Q: The target is the DUF4351 domain-containing protein from Oscillatoriales, perhaps only one domain of it. Its sequence: EASEEVFRRRLDLVESILVSKFPQLSLEEIREMLDITQVRLEDTRFYRDVLQKGREEGREEAQTQMLLRLLTRRCGELSDMQRQQVISLNSGQRDELAEALLDFRGMEDLVHWLQSI
The binder is a 69-residue minibinder of three helices. Its starting sequence: SRRIYEKLSPEDFEEMRRILEAAIELAGTAAREFRRAGNEDGFSEALQIFVALNDILRRLDEAERAIFQ

Backbone model:
Amino acid sequence: EASEEVFRRRLDLVESILVSKFPQLSLEEIREMLDITQVRLEDTRFYRDVLQKGREEGREEAQTQMLLRLLTRRCGELSDMQRQQVISLNSGQRDELAEALLDFRGMEDLVHWLQSI
Amino acid sequence: SRRIYEKLSPEDFEEMRRILEAAIELAGTAAREFRRAGNEDGFSEALQIFVALNDILRRLDEAERAIFQ
Repeated sequence: EASEEVFRRRLDLVESILVSKFPQLSLEEIREMLDITQVRLEDTRFYRDVLQKGREEGREEAQTQMLLRLLTRRCGELSDMQRQQVISLNSGQRDELAEALLDFRGMEDLVHWLQSI
Repeated sequence: SRRIYEKLSPEDFEEMRRILEAAIELAGTAAREFRRAGNEDGFSEALQIFVALNDILRRLDEAERAIFQ
């Protein structure tokens, strides 16, 4: 099911499952360990903040900045050259990179992807 | 913190890894489905969660290695 509500509800269950399965950990400890609530809130705030700015600068700029953040988190700090390559992508290339992120495991995947374009 | 992870047995790490891997799969599947449906907001949210969950799993694995070598 592709519903956003179903996805969010299933994600919320992860915390509940961990609370049930690991009684030696308090709810606060599980939240600290997983950072799942903070991750969702921080990612949502970042997206909203970028979109707020991008209403004047365009949706493409907001998507590029989000992509750079996700790449940094998934692959590590990008070099200036890598960052500039990502900034220079057109809309179709950004879409391809975002989807490819689902298969990335680290920086080597970004390097390979950037070389293939 | 490392203190939290020290309460976990090797079996606990295995079970938590399994749970996180299932959540990652759910997020990745949702992202691909949102993309196919043309739901860009859903895709963006699911991708963000997918990346975050992978980071959490990586930290779990690092903690296990640090504790048990």
What does the site look like?

A: It is mostly helical. Nonpolar target residues (Phe7, Leu11, Val14, Leu18, Met33, Leu34, Leu70, Leu102) lie among charged ones (Arg8, Arg10, Lys21, Glu29, Arg73, Arg74, Asp95, Glu99, Asp103). Binder helix 1 sits near target Leu25 and Glu29, while helices 2 and 3 cover most of the rest. Nobody has measured binding here: the structures and the effects of every change are a prediction model's output. The starting design is the first baseline, and a variant replaces it only if it is predicted to do better.

Q: The first variant carries Gly28Tyr and Glu33Ile on helix 2, and Glu45Asp on helix 3. How does it fare?

A: It is less likely to bind, by the model, so the baseline stays. Tyr28 gains contacts with target Met66, Leu67, Leu70 and Ala98, where Gly28 only grazes Leu102. Ile33 finds no stable partner. Glu45 pairs with target Arg8; the shorter Asp45 pairs with Arg10 instead. The whole binder shifts, and Ala27 loses Phe7. New contacts evidently don't make up for that, but the three changes can't be separated.

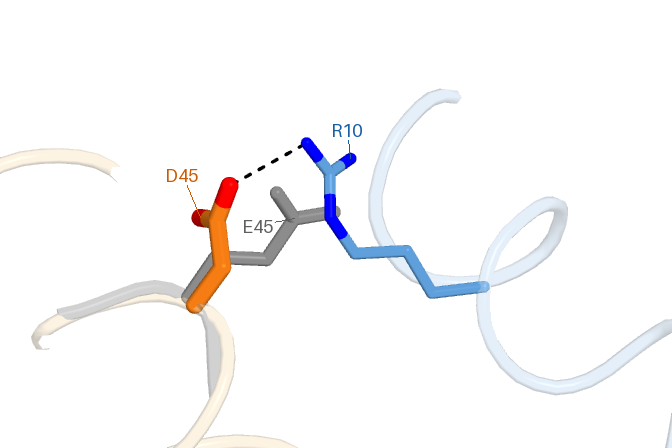
Glu45Asp in close-up, with the old side chain gray, the new one orange and target Arg10 blue; the old binder is laid onto the new pose. Here and below, any dashes link polar atoms that lie close in one sampled model; some don't hold up in repeat predictions, and the text doesn't count them.

Q: Next, Ser1Ala at the start of the chain, Tyr5Glu on helix 1 and Ile19Leu on helix 2?

A: This variant is computed to be strongly unfavorable, and the model finds no placement it trusts. In the baseline, Ser1 bonds to target Glu32 through its backbone, Tyr5 lies against Met33, and Ile19 fills in beside Ile17 and Leu18. A likely problem is Glu5, which sets a negative charge against nonpolar Met33, though the other changes may contribute.

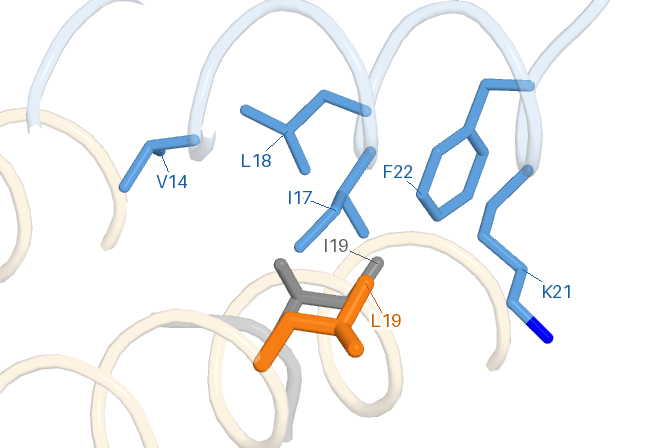
Ile19Leu in close-up, with target Val14, Ile17, Leu18, Lys21 and Phe22.

Q: And Ala31Glu and Glu33His on helix 2, with Ile56Met on helix 3?

A: Much less likely to bind, by the model, again without a dependable pose. Ala31 is a small side chain against target Leu102, and Ile56 rests on Leu34; Glu33 has only slight contact with Ala2. Glu31 would bring charge to a nonpolar contact, which may be the main harm, but Met56 can't be cleared.

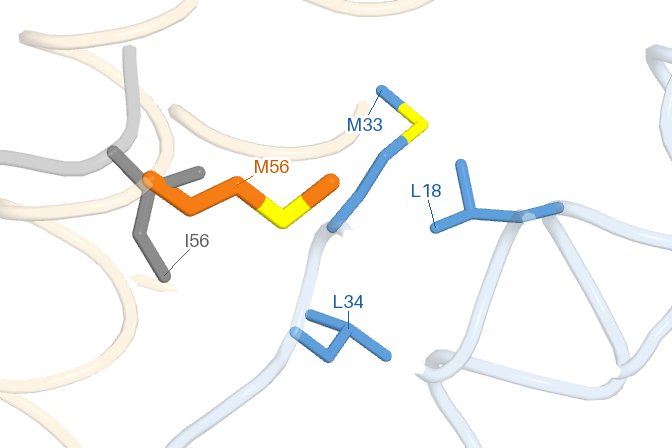
Ile56Met in close-up, with target Leu18, Met33 and Leu34.

Q: What about Tyr5Arg on helix 1, Leu20Arg on helix 2 and Gly42Ser on helix 3?

A: The prediction falls sharply, and no pose can be relied on. Tyr5 is the baseline's contact with target Met33, Leu20 is only loosely near Leu34, and Gly42 sits close to Glu4. Two nonpolar or aromatic side chains become positively charged, a plausible cause, though the model doesn't show which change matters most.

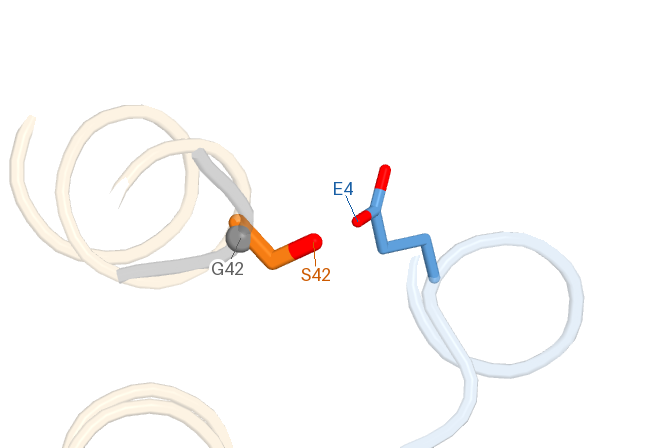
Gly42Ser in close-up, with target Glu4; the variant is laid onto the earlier design's pose.

Q: Then Ile4Leu on helix 1, with Glu15Tyr and Arg32Lys on helix 2?

A: This one is computed to be highly unfavorable, and its pose is uncertain too. Ile4 touches target Leu25, Glu29 and Glu32; Glu15 forms a salt bridge with Lys21; Arg32 forms one with Asp103 and also covers Leu102. Tyr15 gives up the negative charge facing Lys21, which may hurt. Ile4Leu and Arg32Lys are milder swaps, yet neither is shown to be harmless.

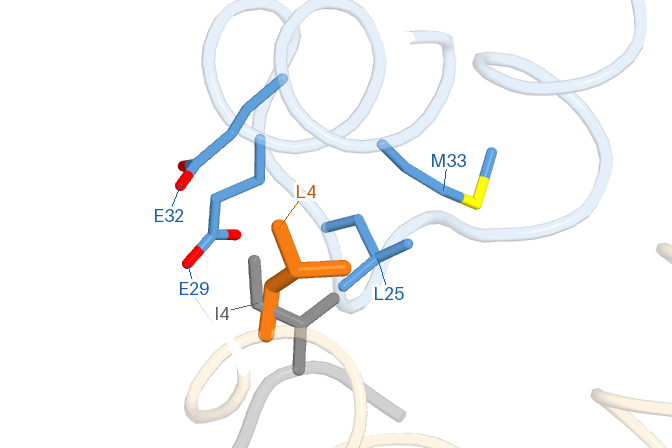
Ile4Leu in close-up, with target Leu25, Glu29, Glu32 and Met33.

Q: Leu26Tyr on helix 2 and Ile56Val on helix 3?

A: This variant is more likely to bind, by the model, and both changes enter the baseline. Leu26 lies on target Arg10; Tyr26 keeps that contact and adds Phe7. Val56 still rests on Leu34, as Ile56 does. The larger aromatic surface of Tyr26 is a reasonable explanation, but the two changes are untested apart.

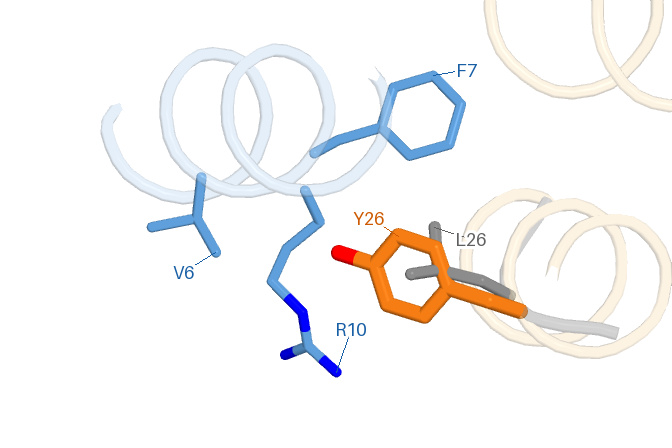
Leu26Tyr in close-up, with target Val6, Phe7 and Arg10.

Q: With those in place, Lys7Glu on helix 1, Arg18Lys on helix 2 and Gly42Asp on helix 3?

A: Less likely to bind, by the model; the baseline holds. Lys7 has a salt bridge with target Glu29, contact with Leu25 and a backbone hydrogen bond to Gln24. Glu7 keeps only a faint touch on Gln24, probably because its negative charge no longer suits Glu29. Position 18 has no steady partner before or after, and Asp42 loses Gly42's slight contact with Glu4.

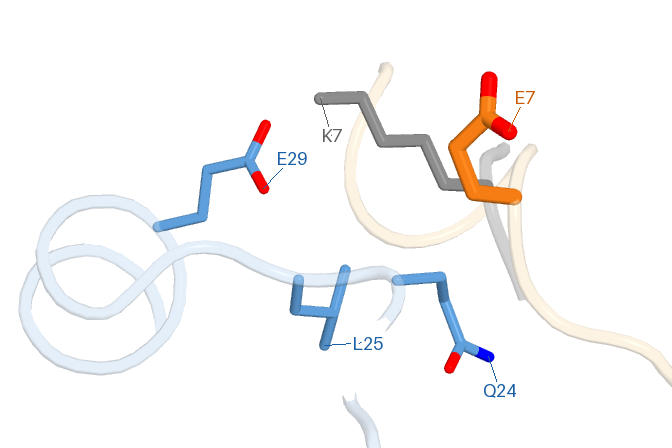
Lys7Glu in close-up, with target Gln24, Leu25 and Glu29.

Q: Arg32Glu on helix 2 with Phe43Tyr on helix 3?

A: The variant is computed to be far less favorable. Arg32 loses both its salt bridge with target Asp103 and its cover over Leu102, and Phe43 leaves Ala98. The binder moves, so Glu32 and Tyr43 end up just brushing Arg55, while Ala31 and Leu47 also lose contacts. Reversing the charge opposite Asp103 is a likely cause, though Phe43Tyr comes along with it.

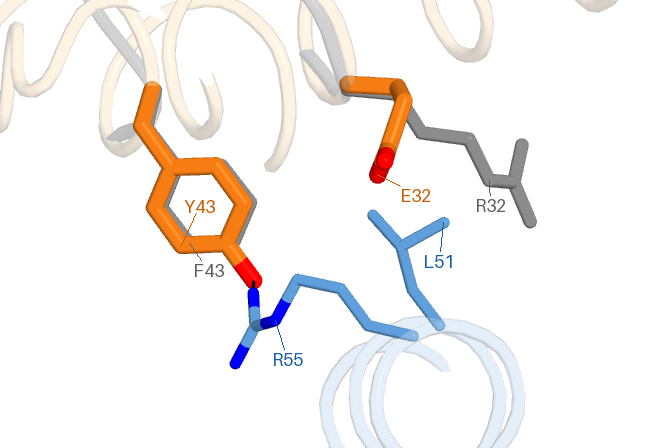
Phe43Tyr and Arg32Glu in close-up, with target Leu51 and Arg55; the old binder is laid onto the new pose.

Q: Lys7Ser and Leu8Ser, side by side at the end of helix 1?

A: Far less likely to bind, by the model. Lys7 and Leu8 both lie on target Leu25, and Lys7 also pairs with Glu29. The two serines merely skim Gln24. Nearby, Ile4 loses Glu32 and Asp12 loses its hydrogen bond to Gln24. Small polar side chains seem unable to replace the nonpolar contact and the charge, but the share of each change is unknown.

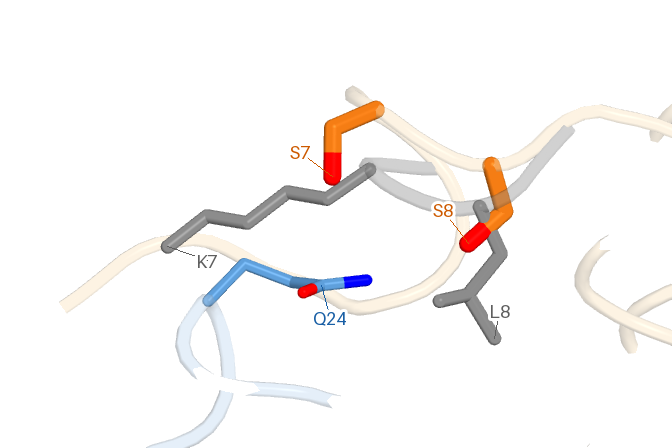
Lys7Ser and Leu8Ser in close-up, with target Gln24; the old binder is laid onto the new pose.

Q: Asn39Tyr in the loop, with Gln48Ser and Leu53Ile on helix 3?

A: The model rates it worse, and the baseline is kept. Tyr39 retains Asn39's hydrogen bond to target Glu4 and adds contact there. Ser48, however, swaps Gln48's contacts with Met66 and Leu70 for a hydrogen bond to Asp43, and Ile53 has a weaker hold on Ile36 than Leu53. Lost surface at 48 and 53 may outweigh the gain at 39.

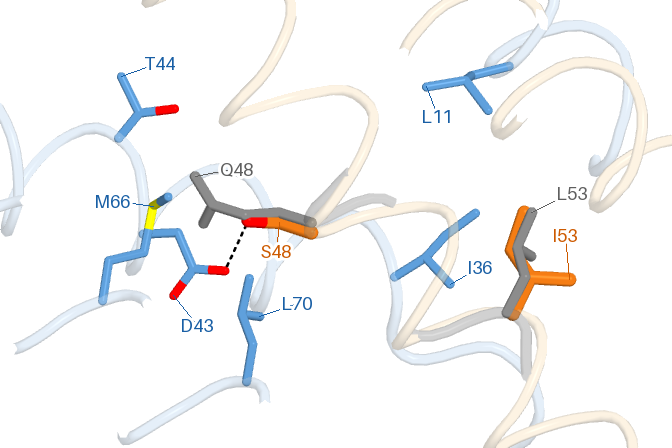
Gln48Ser and Leu53Ile in close-up, with target Leu11, Ile36, Asp43, Thr44, Met66 and Leu70.

Q: Phe50Ile and Arg59His, both on helix 3?

A: That is computed to be very unfavorable. Phe50 lies against target Leu102; Ile50 turns up on Leu70 instead, and Ala31 and Leu47 lose Leu102 as well. Arg59 has only loose contacts, and His59 has none that last. Losing the broad aromatic ring near Leu102 is the likelier reason.

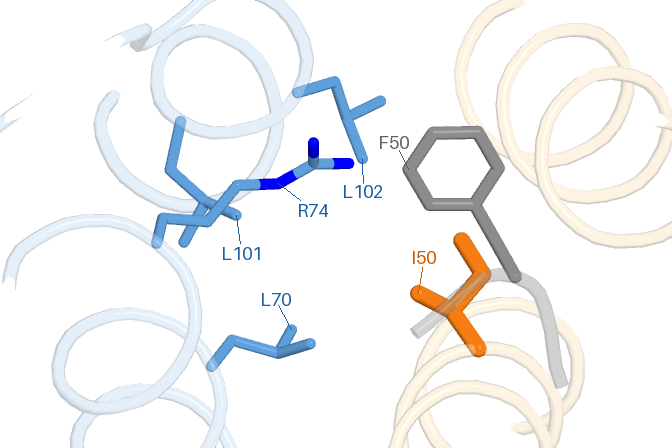
Phe50Ile in close-up, with target Leu70, Arg74, Leu101 and Leu102.

Q: Arg36Ala on helix 2, with Ile49Val and Val56Thr on helix 3?

A: This variant is more likely to bind, by the model, and all three changes join the baseline. Position 36 touches nothing steadily either way. Val49 keeps target Phe7 and Leu11 but drops Arg40. Thr56 gives up Val56's contact with Leu34 side chain for hydrogen bonds to the backbone of Met33 and Leu34, plus contact with Met33. Those polar bonds may help, though the gain belongs to the set.

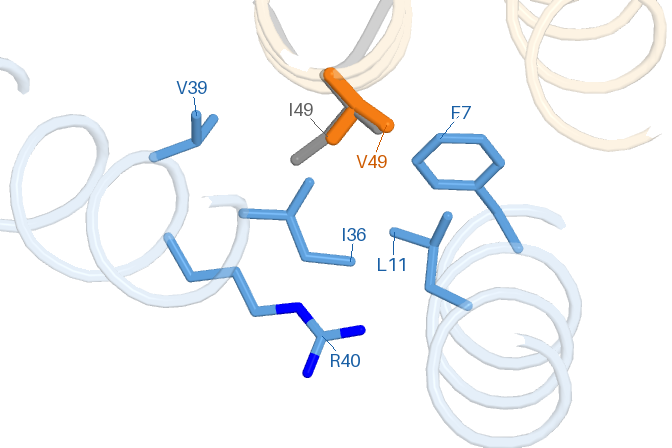
Ile49Val in close-up, with target Phe7, Leu11, Ile36, Val39 and Arg40.

Q: Now Leu20Ile on helix 2, with Leu53Lys and Asn54Gln on helix 3?

A: The prediction is essentially unchanged, so none of these is adopted. Lys53 moves from target Ile36 to Leu34. Gln54 still lies on Arg74 but lacks Asn54's hydrogen bond, and Ile20 loses a marginal contact. Small gains and losses may cancel; the contacts don't settle it.

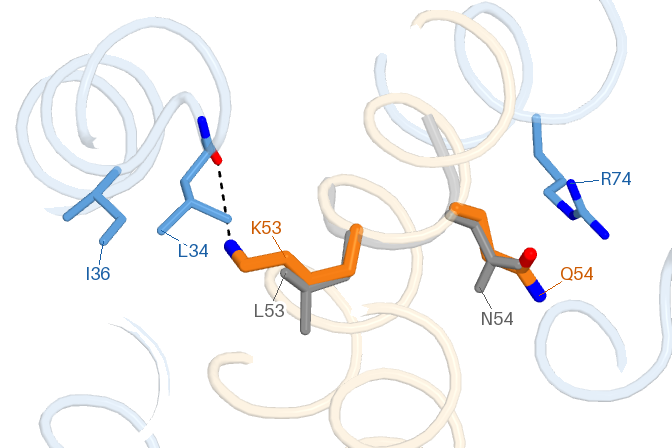
Leu53Lys and Asn54Gln in close-up, with target Leu34, Ile36 and Arg74.

Q: Tyr5Ile on helix 1 and Val49Leu on helix 3?

A: Much less likely to bind, by the model. Ile5 has no steady contact, whereas Tyr5 covers target Met33. Leu49 actually reaches more of the target, adding Ile36 and Val39 to Phe7 and Leu11, yet Ala27 loses Phe7 and Leu53 loses Ile36. The missing aromatic ring at 5 may matter, but the bulkier side chain at 49 may also disturb its neighbors.

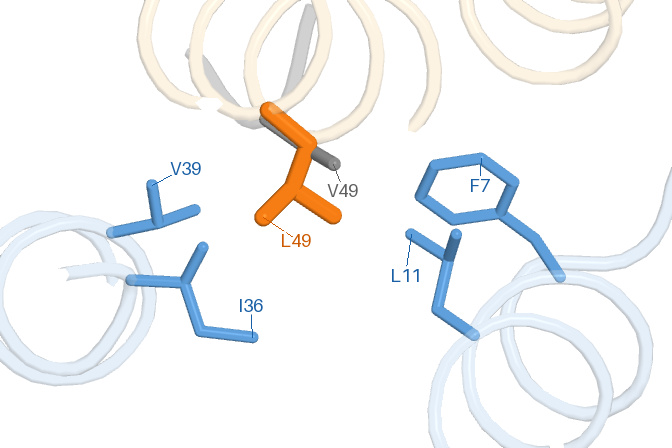
Val49Leu in close-up, with target Phe7, Leu11, Ile36 and Val39.

Q: Gln48Glu, Phe50Trp and Leu53Arg, all on helix 3?

A: Computed to be favorable, and all three are carried forward. Trp50 keeps target Leu102 and adds Leu101 and Arg74. Arg53 exchanges Ile36 for Leu34, with a side-chain hydrogen bond to that residue's backbone. Glu48 keeps Leu70 but gives up Met66 and Val39. The wider aromatic surface of Trp50 is a plausible source of the gain, not a proven one.

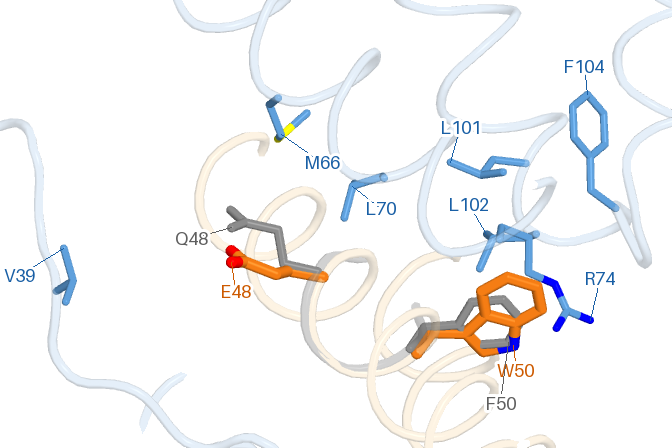
Gln48Glu and Phe50Trp in close-up, with target Val39, Met66, Leu70, Arg74, Leu101, Leu102 and Phe104.

Q: And Leu20Val on helix 2 with Val49Phe on helix 3?

A: Less likely to bind, by the model, so the baseline stands. Phe49 touches the same target residues as Val49, Phe7 and Leu11. Elsewhere, Ala23 loses Val14, and Thr56 loses its hydrogen bond and contact at Met33. The larger ring may crowd this spot, though the contacts don't prove it.

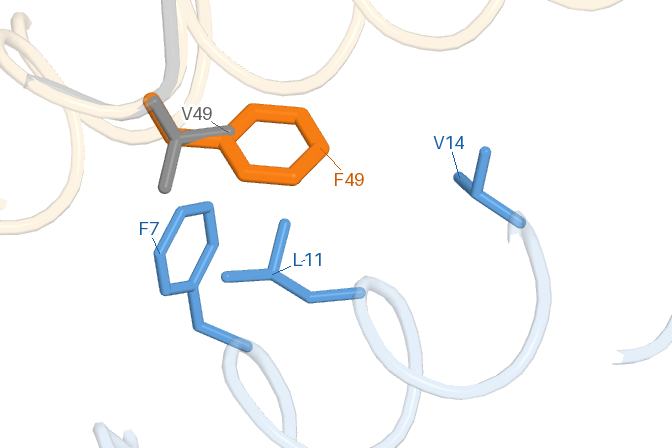
Val49Phe in close-up, with target Phe7, Leu11 and Val14.

Q: Which design comes out best overall?

A: The last baseline, with Leu26Tyr, Arg36Ala, Gln48Glu, Ile49Val, Phe50Trp, Leu53Arg and Ile56Thr. It is far more likely to bind than the starting design, by the model, and its predicted pose is confident. Its sequence: SRRIYEKLSPEDFEEMRRILEAAIEYAGTAAREFRAAGNEDGFSEALEVWVARNDTLRRLDEAERAIFQ

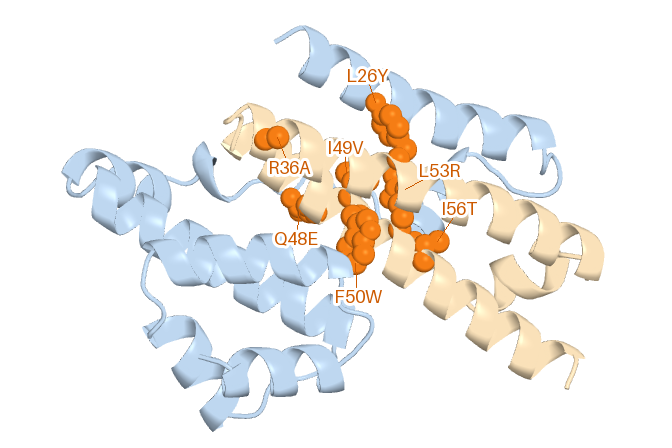
The whole final complex, with the target pale blue, the binder pale orange, and the side chains that differ from the start as orange spheres.

Q: So what does this target want from a binder?

A: The predictions favor aromatic side chains at three places: Tyr5 on target Met33, Tyr26 on Phe7 and Arg10, and Trp50 on Leu101, Leu102 and Arg74. Every replacement of Tyr5 (Glu, Arg, Ile) falls far behind, always with other changes present. At 50, Trp sits in a better variant and Ile in a much worse one.

Charges should oppose the target's. Lys7 suits Glu29, Glu15 suits Lys21, Arg32 suits Asp103, and Glu45 suits Arg8; variants that alter these residues all do worse, though never as single changes. Leu8 beside Lys7 should probably stay nonpolar, and Ala31 small and uncharged.

Position 49 seems to want a modest nonpolar side chain: Val is in a better variant, Leu and Phe in worse ones. At 53, Arg appears in a gain, Lys in a tie and Ile in a loss, so a long, positive side chain that reaches Leu34 looks suitable. At 56, Val and then Thr accompany gains, while Met accompanies a large loss. Gly42 is best left alone, since Ser and Asp both appear in losing variants. At 48, Glu is accepted and Ser is doubtful.

What to avoid, then, is charge placed on Met33 or Leu102, like charges facing Glu29 or Asp103, and extra bulk at 49. Because the changes come in groups, these are leanings to test one at a time, not rules.